Q: The target is the polymerase nucleotidyl transferase domain-containing protein from Alphaproteobacteria, and the binder is a small designed protein.
Target sequence: MDAQTILAILRSHQAELTEAGVIHAGLFGSAARGESGPGSDIDIDILVEFAPGQPADVFAYAGLKAQVAALLPGRVDVIDRDAMRPAVRSRVLRDLQSAF
Starting binder sequence: SLPLTREEARRALLAALREIYIDHVRAVNRNRGLYDPGFARRFLRDAEEDFEETRDLINRVYGQ

Here is the predicted structure of the unmutated complex.
């Protein structure tokens, strides 16, 4: 599945993700660069930014991860933008392809 | 579609809760290099607290 298809799927479910507290979502990592690197263990990396006060708890976060994983093939990691190290976040944002 | 007894429901909920907690811990650790170390510790501590609170609630609602 290519990056454009992943982004289209995320966009088509924007309302549901917004209800879960996601205000921005995008693709980064090997999928965003057009291929998985040799020996990659992770297929799809999704970066999310949450509205203030979201997610309410770890179970809300787990529900979001399950929701995104159900839409996409392979192994999906959902990464909180605001939890990243500043230097890593800067690098990830350079590679980021935003869905919304 | 057989109804669960109260005790069966309690055990099923606790098992599901434990799996969610374990999956979260694994995901945080898998991505540790991306996260601020203080944030990662807070993620894991918040998850432990949420697990304990929810476990206690399940036991109060479905326990004796």
Structures and binding effects alike are computed: each comes from a structure prediction model's view of the interface, and none is measured. The starting design is the first running best. What happens with a mutant that combines D36E, in the binder's loop, with F43Y and F51A, both in its helix 2?

A: It underperforms the running best in silico, so none of the three mutations is kept. In the parent, binder Asp36 shares a backbone-to-backbone hydrogen bond with target Ala83, Phe43 rests against the same alanine, and Phe51 only grazes target Phe59. The mutant gets no dependable predicted placement, so its new contacts can't be read. F51A does give up greasy bulk, which may contribute, but the three changes can't be separated.

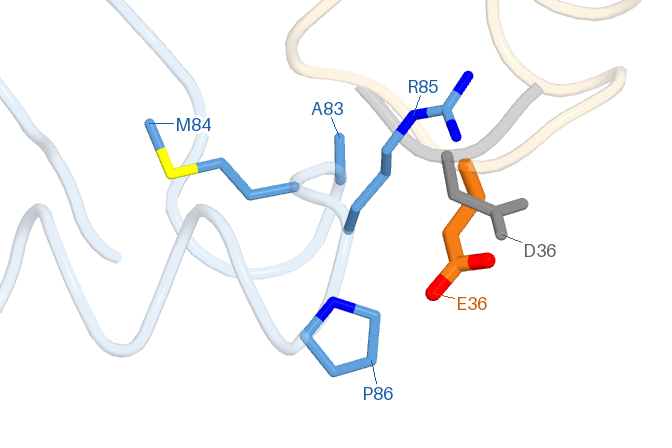
Close-up of D36E near target residues Ala83, Met84, Arg85 and Pro86, with the old side chain gray, the new one orange and the target blue. Throughout, dashed lines are the polar contacts of just the one model drawn; the description keeps to bonds found in a majority of the models.

Q: Next, Y35T in the loop, again with F43Y, and with F51I this time. How does that mutant do?

A: It also underperforms in silico, and the starting design remains the running best. Tyr35 lies against target Ile79 and Ala83, while its backbone hydrogen-bonds to target Arg85. The model again settles on no reliable arrangement for the mutant. One possible reason is that threonine, small and partly polar, offers less greasy surface to Ile79 and Ala83, though the other two mutations could matter as much.

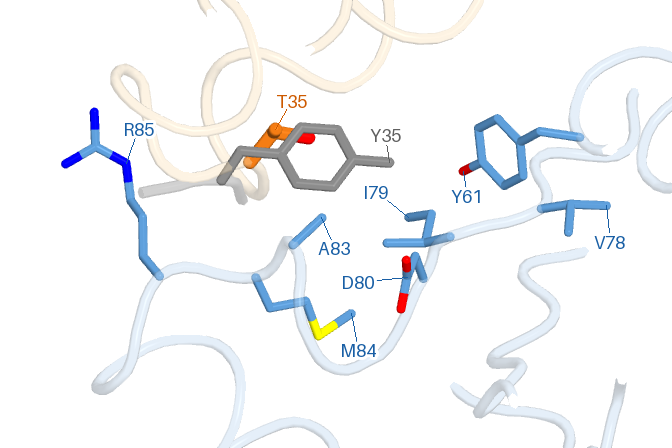
Close-up of Y35T, with target residues including Tyr61, Ile79, Ala83 and Arg85.

Q: What if the loop takes D36L while helix 2 takes F39R and D50K?

A: This mutant outperforms the running best by a wide margin in silico, and all three mutations carry forward. Asp50 had touched target Val58 and Phe59 and hydrogen-bonded to the backbone of Val58. Lys50 still touches both and adds a salt bridge with target Asp57. Arg39 keeps Phe39's contact with Ala83 and gains a hydrogen bond to the backbone of target Asp82. Leu36 keeps the backbone bond to Ala83 and now also covers part of Arg85. Replacing a negative charge with a positive one near acidic Asp57 probably helps, but no variant isolates it.

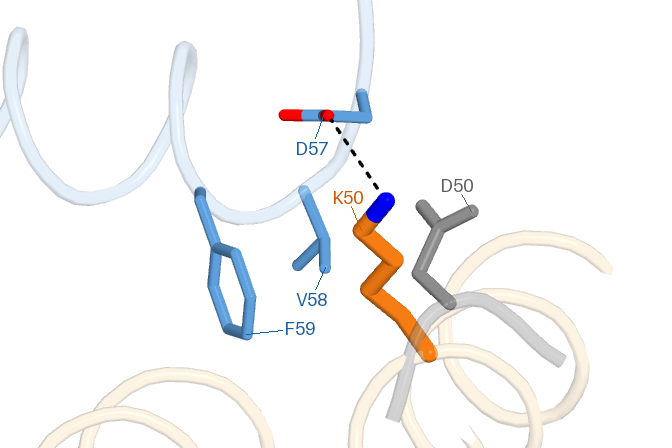
Close-up of D50K beside target residues Asp57, Val58 and Phe59.

Q: Now L34M, at the end of helix 1, together with L36S in the loop?

A: The pair underperforms in silico, so Leu34 and Leu36 stay. Met34 keeps Leu34's contacts with target Ile79, Met84 and Val88, along with the backbone bond to Arg85, and it reaches Phe28 as well. Ser36 holds the backbone bond to Ala83 but loses touch with Arg85. Elsewhere, binder His24 and Asn31 lose their hydrogen bonds to target Lys65 and Asp77. Those lost polar contacts may account for part of the drop.

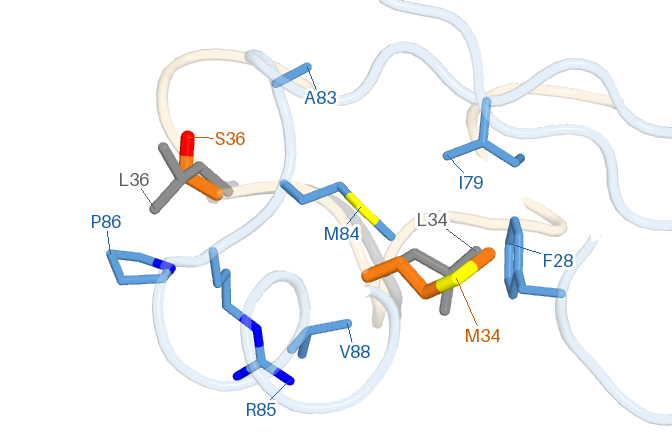
Close-up of L34M and L36S, with target residues including Phe28, Ile79, Ala83, Arg85 and Val88.

Q: Suppose helix 1 takes A27F, the loop Y35L, and helix 2 R39W?

A: That mutant outperforms the running best in silico, and all three mutations are carried forward. Ala27 had only brushed target Lys65, whereas Phe27 lies against Tyr61, Lys65 and Ile79. Leu35 gives up Ile79 but keeps Ala83 and the backbone bond to Arg85. Trp39 trades Arg39's hydrogen bond for contact with Tyr61 while staying on Ala83. The likely gain is more greasy, aromatic surface over this patch, with the credit shared among the three.

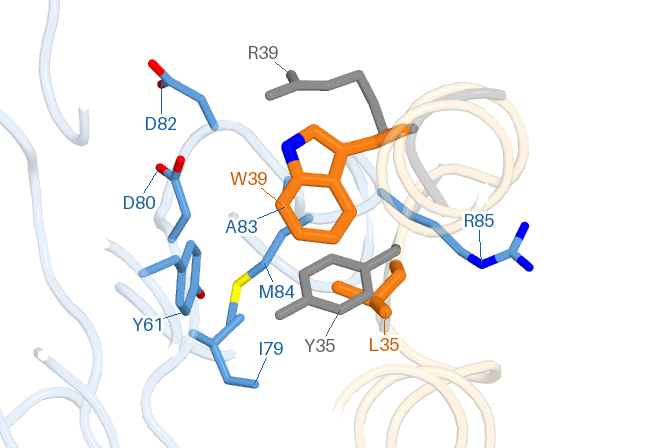
Close-up of Y35L and R39W, with target residues including Tyr61, Ile79, Asp82, Ala83 and Arg85.

Q: L36S comes back, this time with A47L in helix 2. Does the new partner change anything?

A: The mutant outperforms the running best in silico, so Ser36 and Leu47 are both kept. Ser36 retains the backbone bond to Ala83 and contact with Arg85, but no longer covers Ala83 and Met84 with its side chain. Leu47 sits firmly against target Val58, which Ala47 had only skimmed. The larger greasy side chain at 47 is a plausible source of the gain, though L36S was not tested alone.

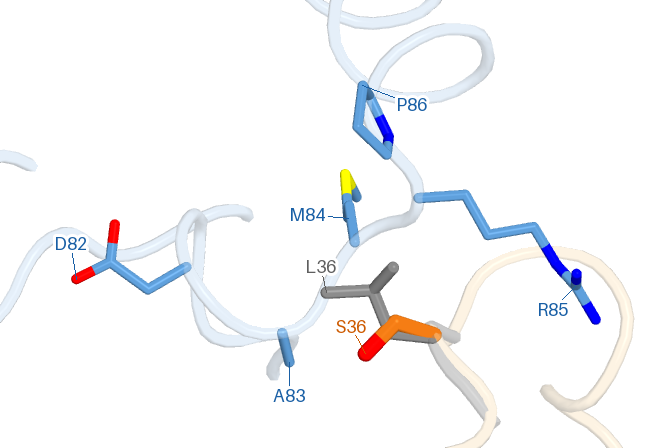
Close-up of L36S near target residues Asp82, Ala83, Met84, Arg85 and Pro86.

Q: What about L35I in the loop with F43Y in helix 2?

A: It underperforms in silico, and neither mutation is adopted. Ile35 reproduces Leu35's contacts: Ala83 through the side chain, Arg85 through the backbone. Tyr43 keeps Phe43's hold on target Val58 and Tyr61 and even adds a hydrogen bond to Lys65. The listed contacts don't explain the drop.

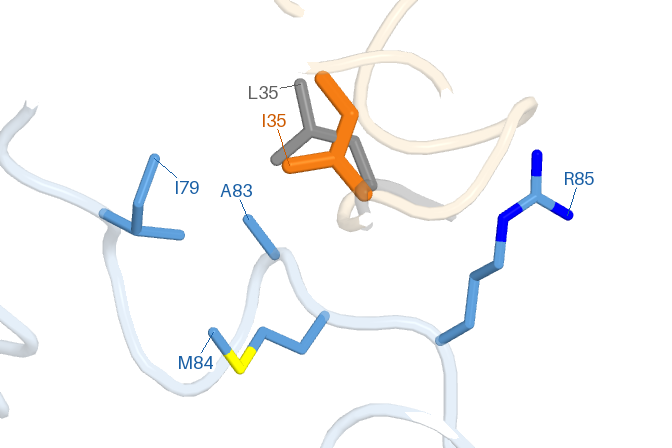
Close-up of L35I near target residues Ile79, Ala83, Met84 and Arg85.

Q: And L34Y, L35I and S36M, three neighbors changed at once?

A: In silico this mutant performs on par with the running best, which therefore stays as it is. Tyr34 keeps Phe28, Val88 and the backbone bond to Arg85, exchanging Ile79 for Met84 and Val92. Ile35 again matches Leu35, and Met36 adds side-chain contact with Ala83. Against that, the backbone bond from binder Gly33 to Arg85 disappears. Gains and losses may simply offset each other.

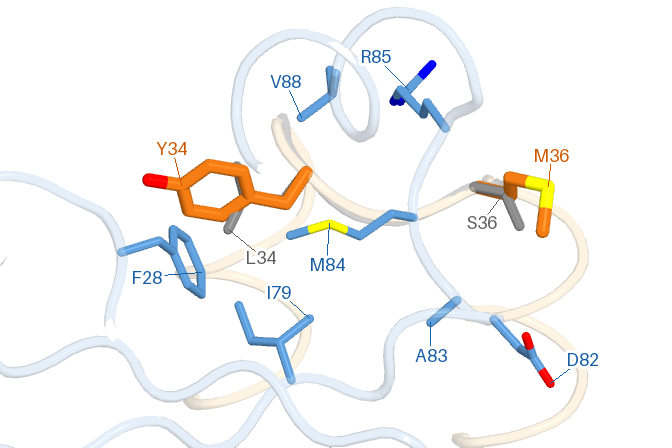
Close-up of L34Y and S36M, with target residues including Phe28, Ile79, Ala83, Arg85 and Val88.

Q: Next come N31T in helix 1, L35V in the loop and L47M in helix 2. What does the model say?

A: The mutant underperforms in silico, and nothing is carried forward. Asn31 touches target Ile79 and hydrogen-bonds to Asp77; Thr31 keeps only the first. Val35 preserves Leu35's contacts, and Met47 extends from Val58 to Phe59. Losing the polar link to Asp77 is a reasonable suspect, but the backbone bond from Gly33 to Arg85 goes too, and the three mutations were made together.

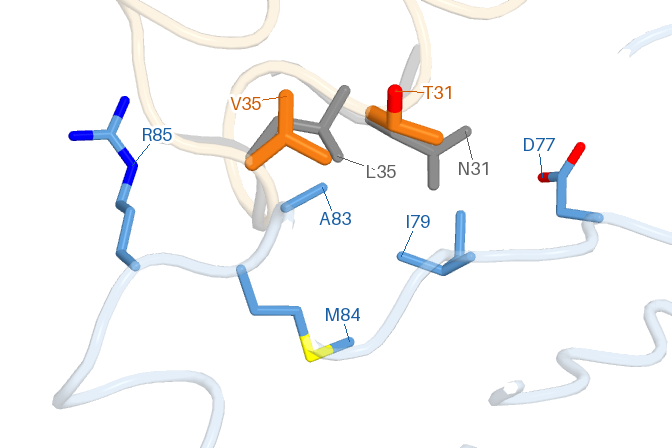
Close-up of L35V and N31T near target residues Asp77, Ile79, Ala83 and Arg85.

Q: Consider H24T in helix 1, with F43Y and K50S in helix 2.

A: This one outperforms the running best in silico, and all three mutations are kept. His24 had touched target Ala62 and Lys65, while Thr24 makes no lasting contact. Ser50 gives up Lys50's salt bridge with Asp57 and its contact with Val58, keeping only Phe59. Tyr43 stays against Val58 and Tyr61 and adds a hydrogen bond to Lys65. That new bond may help outweigh the losses, yet F43Y did not help beside L35I, so its benefit is uncertain.

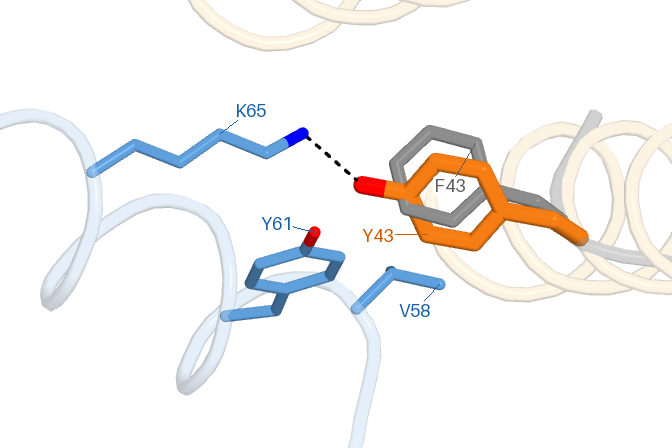
Close-up of F43Y near target residues Val58, Tyr61 and Lys65.

Q: What does F27G in helix 1 do when paired with S36D in the loop?

A: The pair underperforms badly in silico, and Phe27 and Ser36 remain. Phe27 covers target Lys65, Asp77, Val78 and Ile79; Gly27 has no side chain to do so and makes no steady contact. Asp36 keeps the backbone bond to Ala83 but loses Arg85, and Tyr43's bond to Lys65 vanishes. The missing aromatic ring is the likeliest main cause, though S36D may add to it.

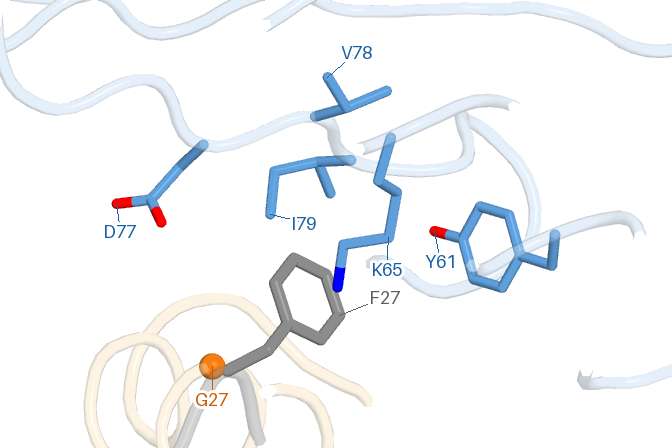
Close-up of F27G near target residues Tyr61, Lys65, Asp77, Val78 and Ile79.

Q: Y43F puts phenylalanine back in helix 2, and S50T accompanies it. Result?

A: The mutant underperforms in silico, so Tyr43 and Ser50 stay. Phe43 still rests on Val58 and Tyr61 but cannot make the side-chain hydrogen bond to Lys65. Thr50 meets Phe59 just as Ser50 does. The lost polar bond is the clearest candidate, although S50T cannot be ruled out.

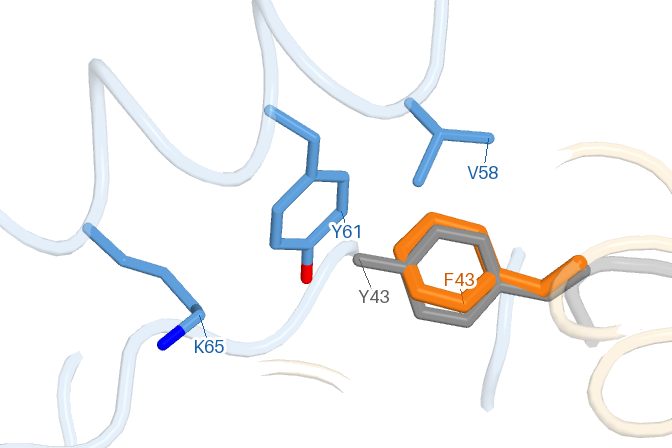
Close-up of Y43F near target residues Val58, Tyr61 and Lys65.

Q: How about L34F in helix 1 with W39E in helix 2?

A: It falls far below the running best in silico, and both mutations are dropped. Leu34 nestles among target Phe28, Ile79 and Val88, and Trp39 covers Tyr61 and Ala83. No trustworthy placement emerges for the mutant. A charged glutamate is a poor substitute for an aromatic ring against Tyr61 and Ala83, which may explain much of it, but L34F is not cleared.

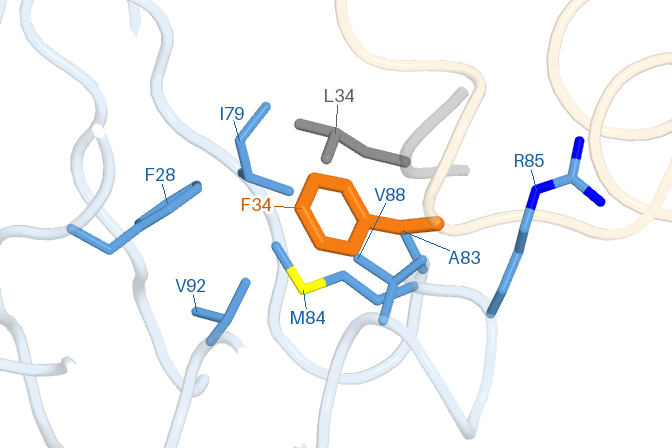
Close-up of L34F laid onto the earlier design's pose, with target residues including Phe28, Ile79, Val88 and Val92.

Q: Now F27Y and L34R in helix 1, plus S50T in helix 2?

A: The mutant underperforms in silico, and the running best is unchanged. Tyr27 gains hydrogen bonds to Tyr61 and to the backbone of Val78, but loses Asp77. Arg34 forms a salt bridge with target Asp45 and keeps the backbone bond to Arg85, yet leaves Phe28 and Ile79. Thr50 adds Val58. A charge at 34 probably suits those greasy neighbors poorly, even with an acidic partner in reach.

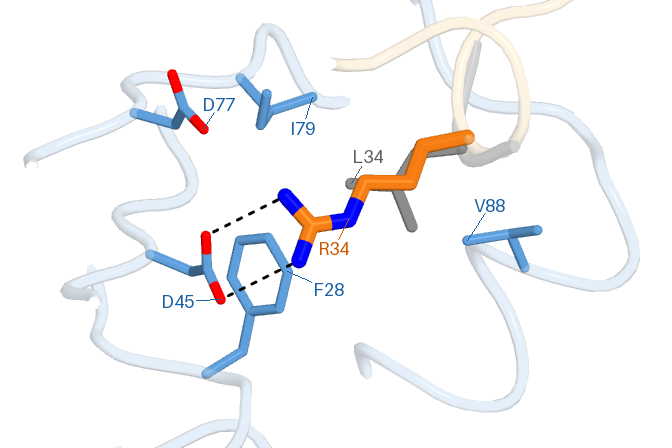
Close-up of L34R near target residues Phe28, Asp45, Asp77, Ile79 and Val88.

Q: And F27L with L34Q, both in helix 1?

A: This pair underperforms by a large margin in silico, so neither is adopted. The predicted placement is too uncertain to read contacts from. Leucine lacks the aromatic ring of Phe27, and glutamine puts a polar group where Leu34 met greasy residues. Either could be responsible.

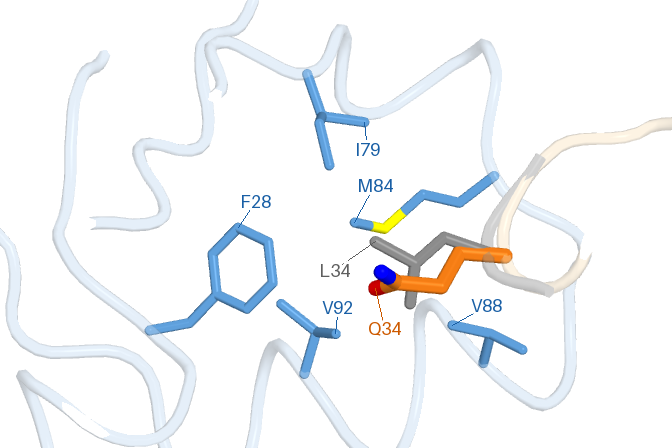
Close-up of L34Q near target residues Phe28, Ile79, Met84, Val88 and Val92.

Q: What about R30H in helix 1 with L35Q in the loop?

A: It underperforms heavily in silico, and Arg30 and Leu35 stay. Arg30 pairs with target Asp77 in a salt bridge, despite lying against the like-charged Arg75. Once more, the mutant has no dependable placement. Histidine carries positive charge less reliably than arginine, so a weaker pairing with Asp77 is a fair inference, but polar Gln35 may share the blame.

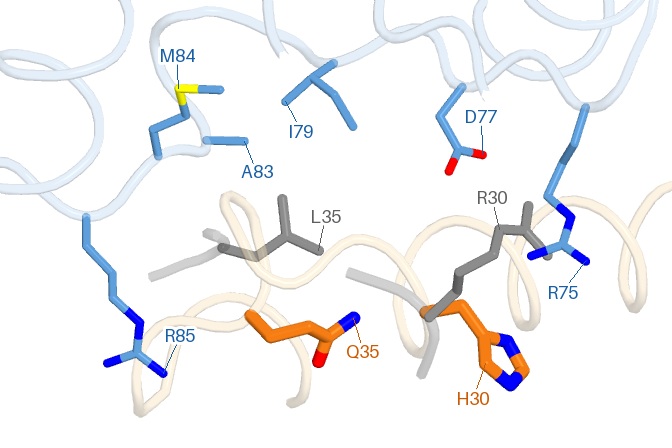
Close-up of L35Q and R30H laid onto the earlier design's pose, with target residues including Arg75, Asp77, Ala83 and Arg85.

Q: W39F and S50R, both in helix 2?

A: The mutant underperforms in silico, and neither mutation is kept. Phe39 holds Ala83 but loses Tyr61, while Arg50 gains Val58 and a salt bridge with Asp57. The smaller ring at 39 may cost more than the new charge pair returns.

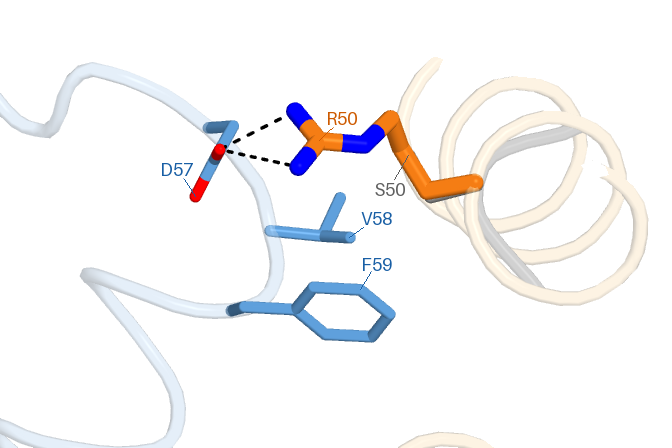
Close-up of S50R near target residues Asp57, Val58 and Phe59.

Q: Which design stands as the overall best?

A: It is the mutant that brought in H24T, F43Y and K50S. Relative to the start it carries H24T, A27F, Y35L, D36S, F39W, F43Y, A47L and D50S, and it outperforms the starting design by a wide margin in silico.
Final binder sequence: SLPLTREEARRALLAALREIYIDTVRFVNRNRGLLSPGWARRYLRDLEESFEETRDLINRVYGQ

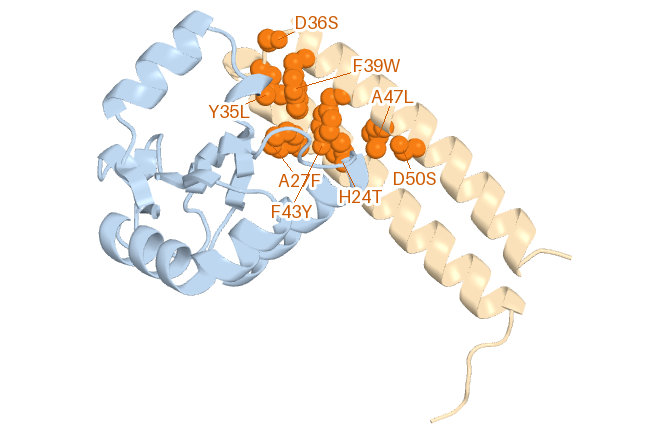
The whole final complex, with the target pale blue, the binder pale orange and the side chains that differ from the start shown as orange spheres.

Q: So what does this target want from a binder?

A: The predictions favor a greasy, aromatic core framed by a few polar links. At binder position 27, they favor phenylalanine over Lys65, Asp77, Val78 and Ile79; glycine, leucine and tyrosine all came with losses, always in company. Position 39 favors tryptophan on Tyr61 and Ala83, and glutamate looks like one to avoid. Position 34 wants a greasy side chain near Phe28, Ile79 and Val88: leucine was never beaten, a mutant with tyrosine drew level, and those with arginine or glutamine fell behind.

Keep Arg30 and Asn31 facing Asp77. At 35, leucine is the safest choice, and its backbone bond to Arg85 matters alongside its side chain. At 36, the backbone bond to Ala83 survives several side chains, so serine is adequate rather than proven best. Tyrosine at 43 can reach Lys65, but its value seems to depend on its surroundings. At 50, the starting aspartate looks poor near Asp57, yet a positive charge isn't essential, since serine is in the best design. Most of these mutations were tested together, so treat each single-position lesson as a lead, not a rule.